# Designing a minibinder for a guanylate kinase-like protein

The target is a guanylate kinase-like domain-containing protein from Candidatus Pacearchaeota.

Target sequence: MKSLVICGPSGVGKTTVLNLFQERNPSYVEPVSYYTRPTRKDDKSKYVHLSPLEFRQKEVRGEFICVSQFLGWKYGLPLSEIQTIKKGGSKLLMDYSLENLHLLVNLKEQLNALFVYLLPKNNEILLGRLRTRSDSSFAEVRYEKALREIRTRSDSLNWAHIDRELINEDLDLTIRCLEKMVSI

Starting binder sequence: MKYFITDVYYAEEEGSLVVDVEIEDEKTGKIYKFRLFLTKKGKLKVIPEESEEAKKIKKIFLKIGKEAKPSDDEKEMLKEVKKIVKKVVKELN

Folding the sequences together gives this model.
Amino acid sequence: MKSLVICGPSGVGKTTVLNLFQERNPSYVEPVSYYTRPTRKDDKSKYVHLSPLEFRQKEVRGEFICVSQFLGWKYGLPLSEIQTIKKGGSKLLMDYSLENLHLLVNLKEQLNALFVYLLPKNNEILLGRLRTRSDSSFAEVRYEKALREIRTRSDSLNWAHIDRELINEDLDLTIRCLEKMVSI
Amino acid sequence: MKYFITDVYYAEEEGSLVVDVEIEDEKTGKIYKFRLFLTKKGKLKVIPEESEEAKKIKKIFLKIGKEAKPSDDEKEMLKEVKKIVKKVVKELN
């Protein structure tokens, strides 16, 4: 059984897929992760906000297995969460960005992790999901970013680390496909 | 030069609309990245990527951003940010 890391654009359904996969496969555990960006109302409970000072203190202490940064905001995956998963015989379940996937390469070997990139069935479904999460014109901005990420995904140096692509059309079928992929 | 807005949301704790912007030099294909914070009072803060070119562009953002108008409406705040970005791009051309 392989650990599972899901990549894909905003609006593709990553959170829904992670939640249902974990519900059906309770030996999979999503780690806590830390960030310094301002909180959003749709943040998952596993995403824990730290002040920049709190984050730096943990970083100096070596508490993160990987740290990413973008335009002044930091994101960290705690080493202790990974160690607990390994010791407990559980499997890792998480999402991660394509842009930073190189930071997880060592984890791929340590946990025998499968990296899967999710695609939407079509652009209309993608836009519809983004509009459900936004109450303003901001959904259009996120949609254009998602389309650009999809269109250019193979240009990323990290694309070589992606093991499989999967179209997320039918949620139940998506979970069954992921279950088969992690069993190989 | 052209631009692409890559993210937008309102940060309640900072009282600011946060807008991520890419500015592309069409002649070279080089892209410069910025995070813009616009308060309801019309104050603009700019975090550029780490490059000398982006730091120069930040100065232009700050100059033009002094003209930003206050607004309590997130939609109008986004319009104001877009005006600033368009003026910055025009000055770079």

Every structure and outcome here reflects a computed prediction of the interface, not a laboratory measurement.

## 1. What does I47T do?

I47T is superior to the starting design by the score and becomes the parent sequence. This binder loop position rests against target L71 as either isoleucine or threonine. The smaller, more polar side chain keeps the same partner, so the contacts do not explain the gain.

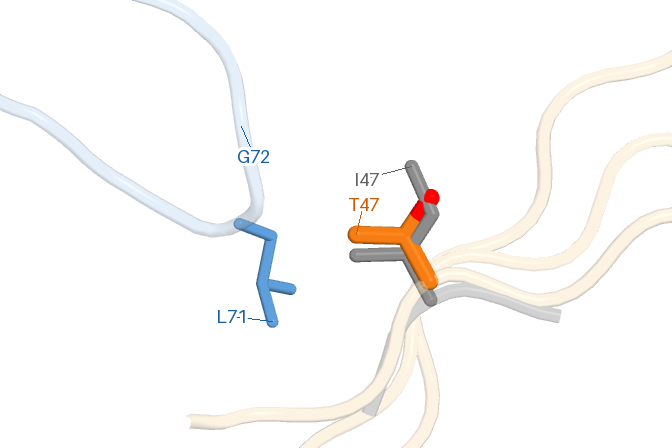
I47T is shown near target L71 and G72, with the old side chain gray, the new one orange and target residues blue. Each close-up shows one of several predicted models, with close polar atoms joined by dashes; the text follows the consensus of the predictions, so the two can differ.

## 2. How does F4E/R35M fare?

By the score, F4E/R35M is far inferior and is dropped. Binder F4, on the first strand, lies against the target's helical E144, K145 and R148; glutamate keeps only R148, forming a salt bridge. On the third strand, methionine still touches target L71 and W73 but cannot make R35's hydrogen bonds to the target backbone at F70 and L71. Either loss could be responsible.

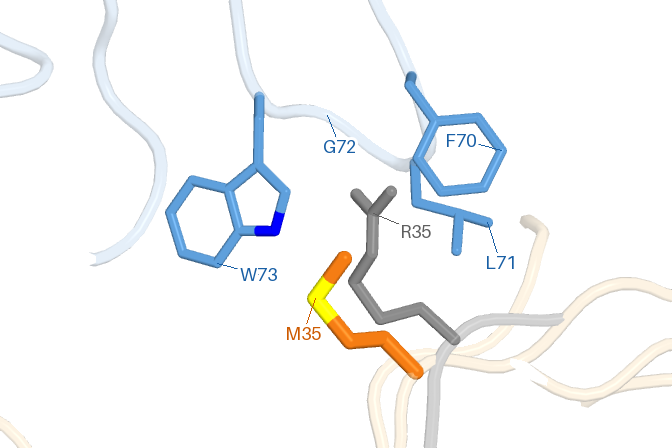
R35M is shown with target F70, L71, G72 and W73.

## 3. What happens with E14L/K33E?

E14L/K33E is superior by the score, and both replacements are kept. Leucine takes over glutamate's contact with target P38, offering a nonpolar surface that may better suit the proline ring. On the binder's third strand, K33E retains target F70 but gives up L71 and a salt bridge to E99. Neither replacement can be credited alone.

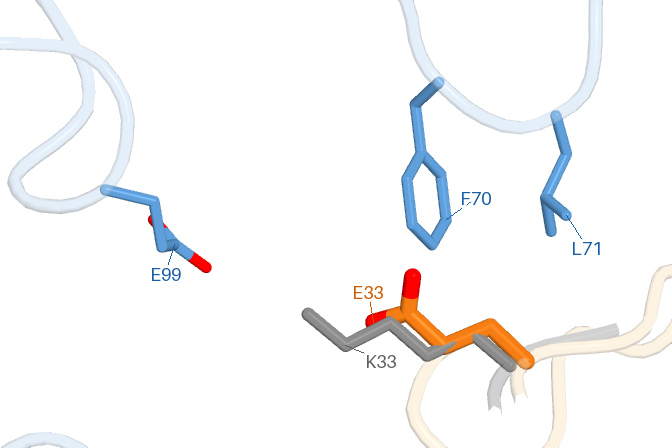
K33E is shown with target F70, L71 and E99.

## 4. How does L14M/T47I compare?

L14M/T47I scores about level with the parent sequence and is not adopted. Methionine meets target P38 as leucine does, while the restored isoleucine only grazes target L71. Elsewhere, binder E33 gains contact with L71 and binder E13 loses P38, so the changes may roughly balance.

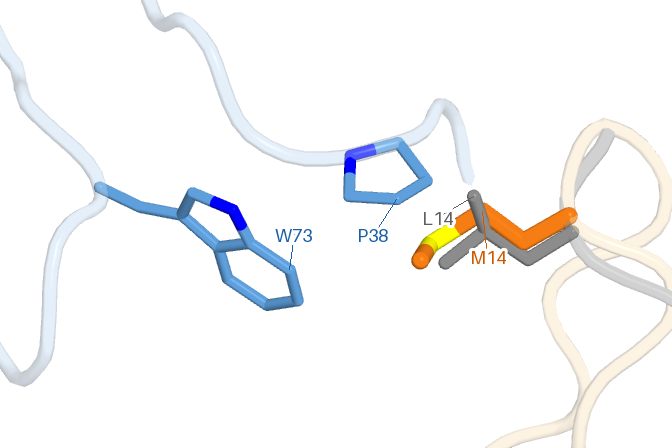
L14M is shown beside target P38 and W73.

## 5. What comes of I5F/E13F?

I5F/E13F leaves the score about the same, so the parent sequence stays. Binder I5 sits against target V141, whereas the bulkier phenylalanine just brushes V141 and K145. E13F loses the binder loop's hydrogen bonds to target T39 and finds no lasting partner, which suggests that those bonds are dispensable.

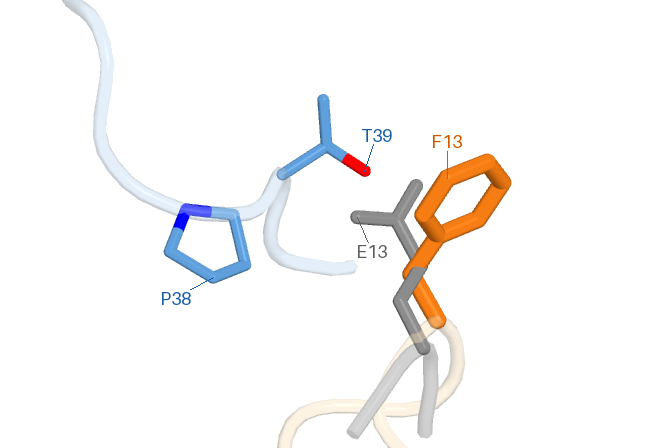
E13F is shown beside target P38 and T39.

## 6. What does F4Y/T47K do?

The F4Y/T47K mutant is inferior by the score and is set aside. Tyrosine adds only a hydroxyl to binder F4, yet loses target E144 and K145, leaving R148. Lysine in the binder loop still reaches target L71. The reduced contact with the helix is a plausible cause, though the added positive charge could also matter.

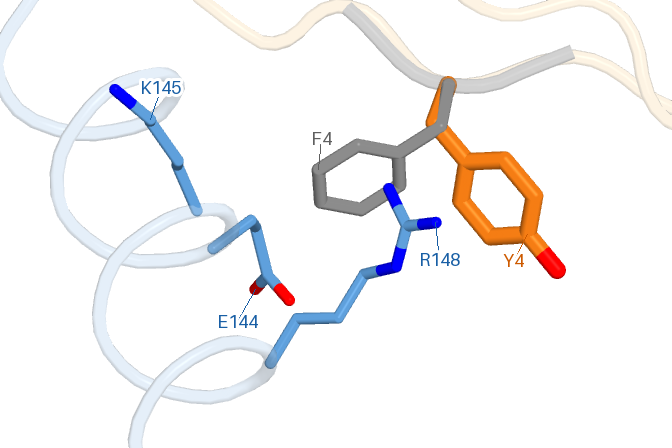
F4Y is shown with target E144, K145 and R148.

## 7. How does F4K/T6V fare?

F4K/T6V proves far inferior by the score and is discarded. Lysine replaces a ring spread along the target helix with a positive charge close to target R148, where repulsion is likely. Binder T6 rests on target K145, while valine only skims V141, K145 and R148. Both replacements may loosen the first strand's fit.

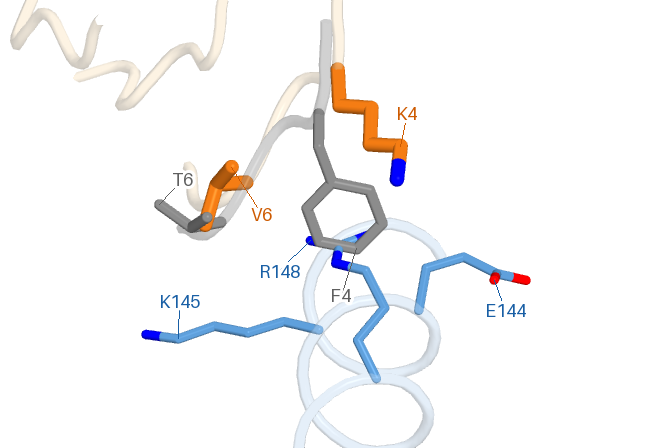
F4K/T6V is shown with target E144, K145 and R148.

## 8. What happens with Y9E/D20E?

The score puts Y9E/D20E far below the parent sequence, which stands. Binder Y9, on the first strand, lies against target R40 and W73. Glutamate keeps W73 and forms salt bridges with R40 and R142, but approaches the target's negatively charged D135. On the second strand, D20E shifts from target F70 to L71, while binder L14 loses target P38. The new salt bridges may be poor compensation for a lost ring and a nearby like charge.

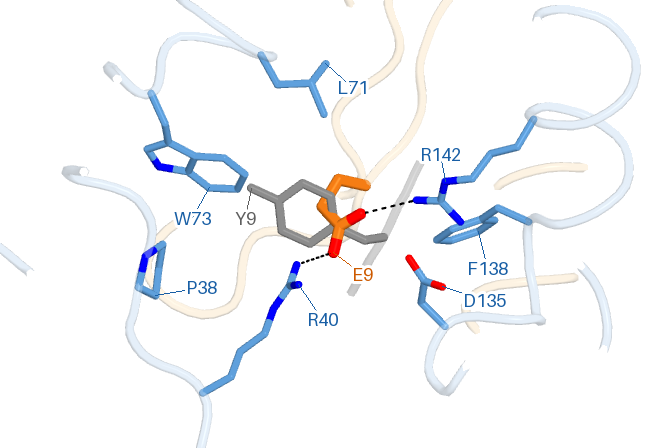
Y9E is shown among target residues including R40, W73, D135 and R142.

## 9. How does I5L/L14M compare?

Superior by the score, I5L/L14M becomes the parent sequence. Leucine preserves the first strand's contact with target V141, and methionine preserves the loop's contact with target P38. A subtly better nonpolar fit is possible, but the partners are unchanged. L14M also appears in the level-scoring mutant 4, although T47I there prevents a clean comparison.

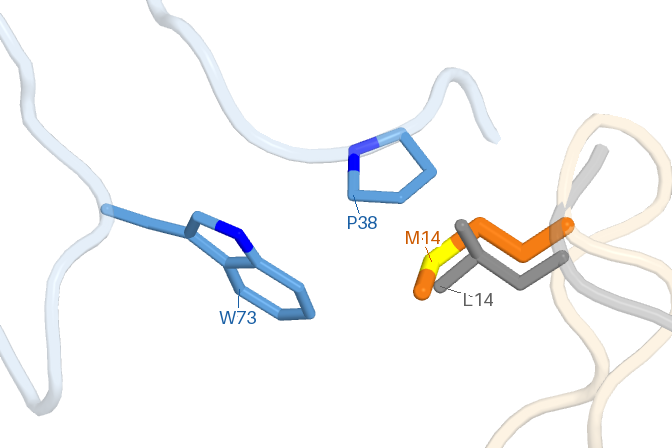
L14M is shown with target P38 and W73.

## 10. What comes of M14V/R35V?

M14V/R35V is inferior by the score, and neither replacement is kept. Binder V14 no longer stays in touch with target P38. Binder V35 retains target L71 but loses W73 and the hydrogen bonds to the F70 and L71 backbone. Valine may be too short at both sites, and its side chain cannot donate hydrogen bonds.

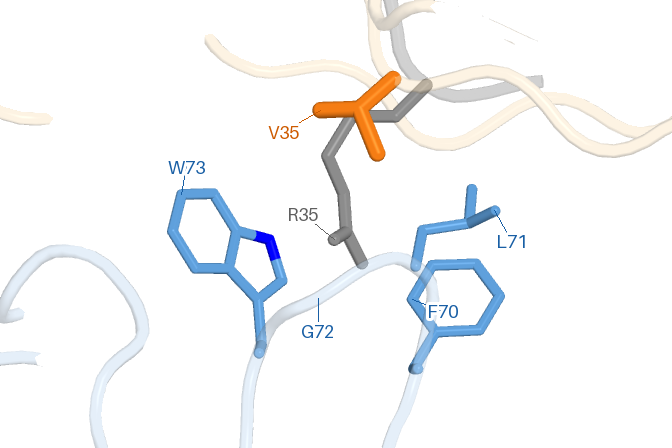
R35V is shown with target F70, L71, G72 and W73.

## 11. What does D7W do?

D7W makes little difference to the score and is not carried forward. On the binder's first strand, aspartate's salt bridge to target R40 gives way to tryptophan's contacts with target R37 and W73. Binder Y9 also gains a hydrogen bond to the target backbone at P38. These gains appear to offset the lost charge pair.

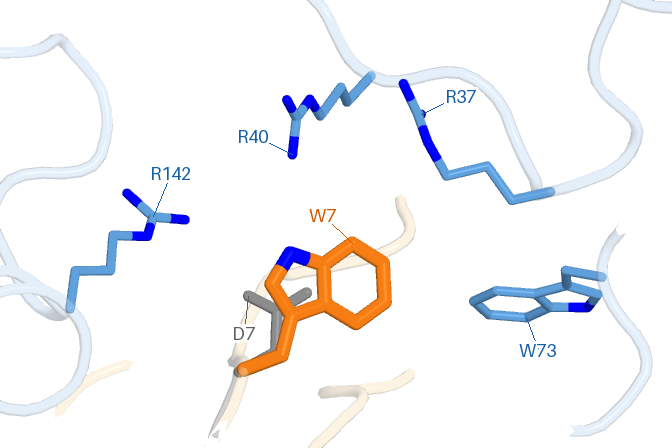
D7W is shown with target R37, R40, W73 and R142.

## 12. How does Y9W fare?

By the score, Y9W roughly ties with the parent sequence, so tyrosine stays. The larger ring keeps target R40 but loses W73. Binder E13 and P48 pick up target P38 and L71, respectively, while binder R35 loses its hydrogen bond to target F70. A different aromatic side chain seems tolerable here, without any benefit from extra size.

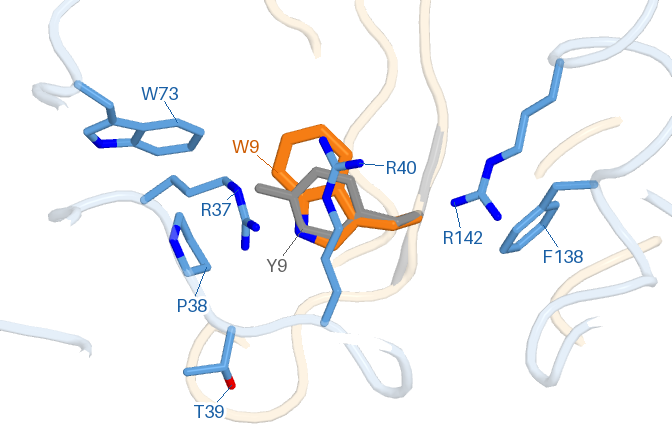
Y9W is shown among target residues including P38, R40 and W73.

## 13. What happens with F4Y/E13L?

F4Y/E13L is far inferior by the score and is dropped. Tyrosine again keeps target R148 while losing E144 and K145. Leucine cannot make binder E13's hydrogen bonds and hardly reaches target T39. Since mutant 5 loses those bonds without a net penalty, suspicion falls more on F4Y, though it is not tested alone.

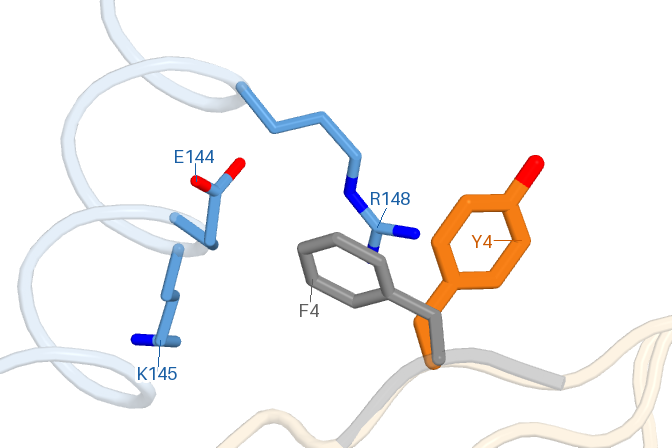
F4Y is shown beside target E144, K145 and R148.

## 14. How does V8A/Y9F compare?

V8A/Y9F comes out superior by the score, and both first-strand replacements enter the parent sequence. Alanine keeps valine's contacts with target F138 and V141, along with the backbone hydrogen bond to R142. Phenylalanine retains target R40 and W73 and adds P38. Removing the hydroxyl may help the ring settle against proline, but the smaller neighbor could contribute too.

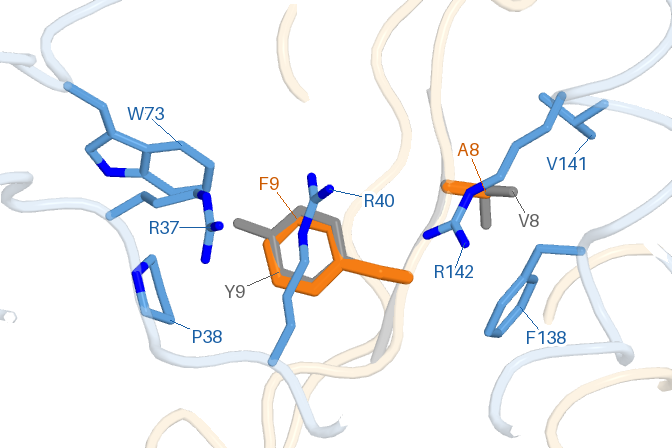
V8A/Y9F is shown among target residues including P38, R40, W73, F138, V141 and R142.

## 15. What comes of T6Q/L17W?

On the score, T6Q/L17W is far inferior, leaving the parent sequence in place. Glutamine still meets target K145, and tryptophan on the binder's second strand still meets target F138. Binder A8 loses target V141, although other contacts appear. The larger side chains may disturb the fit, but the contacts do not account for so large a drop.

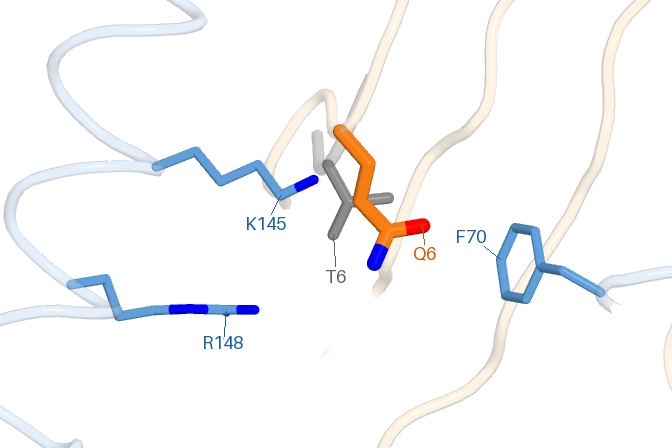
T6Q is shown with target F70, K145 and R148.

## 16. What does F9Q/L17Y do?

F9Q/L17Y is far inferior by the score and is not kept. In the parent sequence, binder F9 nestles against target P38, R40 and W73, and binder L17 against target F138. The mutant cannot be placed reliably on the target, so its contacts are unknown. Making both nonpolar positions more polar may undermine the interface.

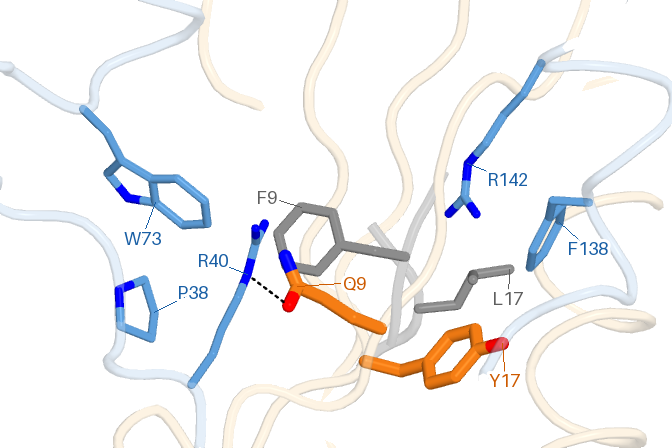
F9Q/L17Y is shown with target P38, R40, W73, F138 and R142.

## 17. How does F4K/T47Y fare?

Far inferior by the score, F4K/T47Y is discarded. Lysine again brings positive charge near target R148 and loses E144 and K145, while binder T6 also loses K145. Tyrosine lies against target L71 and G72, where threonine only grazes L71. The resemblance to mutant 7 points toward F4K as the likely liability.

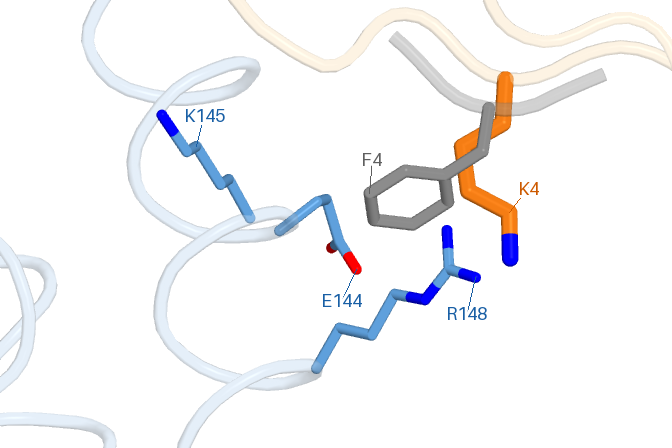
F4K is shown with target E144, K145 and R148.

## Which design comes out best?

The best is mutant 14, which carries I5L/V8A/Y9F/E14M/K33E/I47T. It is far superior to the starting design by the score, and its interface is predicted with confidence.

Final binder sequence: MKYFLTDAFYAEEMGSLVVDVEIEDEKTGKIYEFRLFLTKKGKLKVTPEESEEAKKIKKIFLKIGKEAKPSDDEKEMLKEVKKIVKKVVKELN

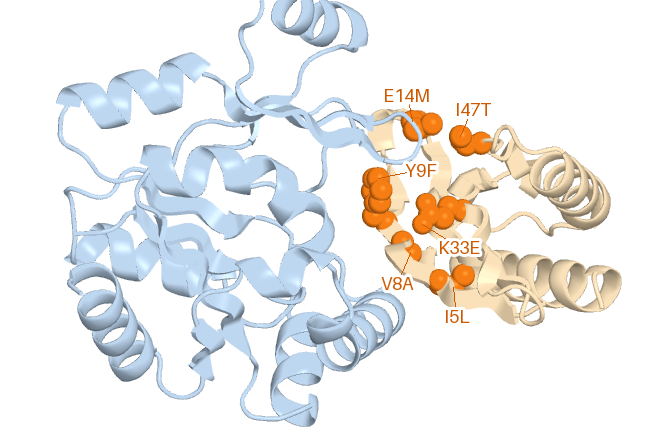
The final complex is shown with the target pale blue, the binder pale orange and side chains that differ from the start as orange spheres.

## What does this target want from a binder?

The predictions favor an interface built around the binder's first strand, with F4 along target E144, K145 and R148, and F9 against target P38, R40 and W73. Position 9 also tolerates tyrosine or tryptophan. Between these rings, the favored design uses modest side chains: L5 and A8 against target V141, and T6 against target K145.

Around that strand, the predictions favor binder L17 against target F138, a long nonpolar residue such as M14 against target P38, and R35 donating hydrogen bonds to the target backbone at F70 and L71. Threonine is preferred to isoleucine at binder position 47, while the polar contacts of binder D7 and E13 appear replaceable.

Most of these preferences are inferred from paired replacements. With that caution, the predictions favor avoiding a charge or hydroxyl at binder position 4, a polar nonaromatic residue at 9, added bulk at 6 and 17 together, and the loss of arginine at 35.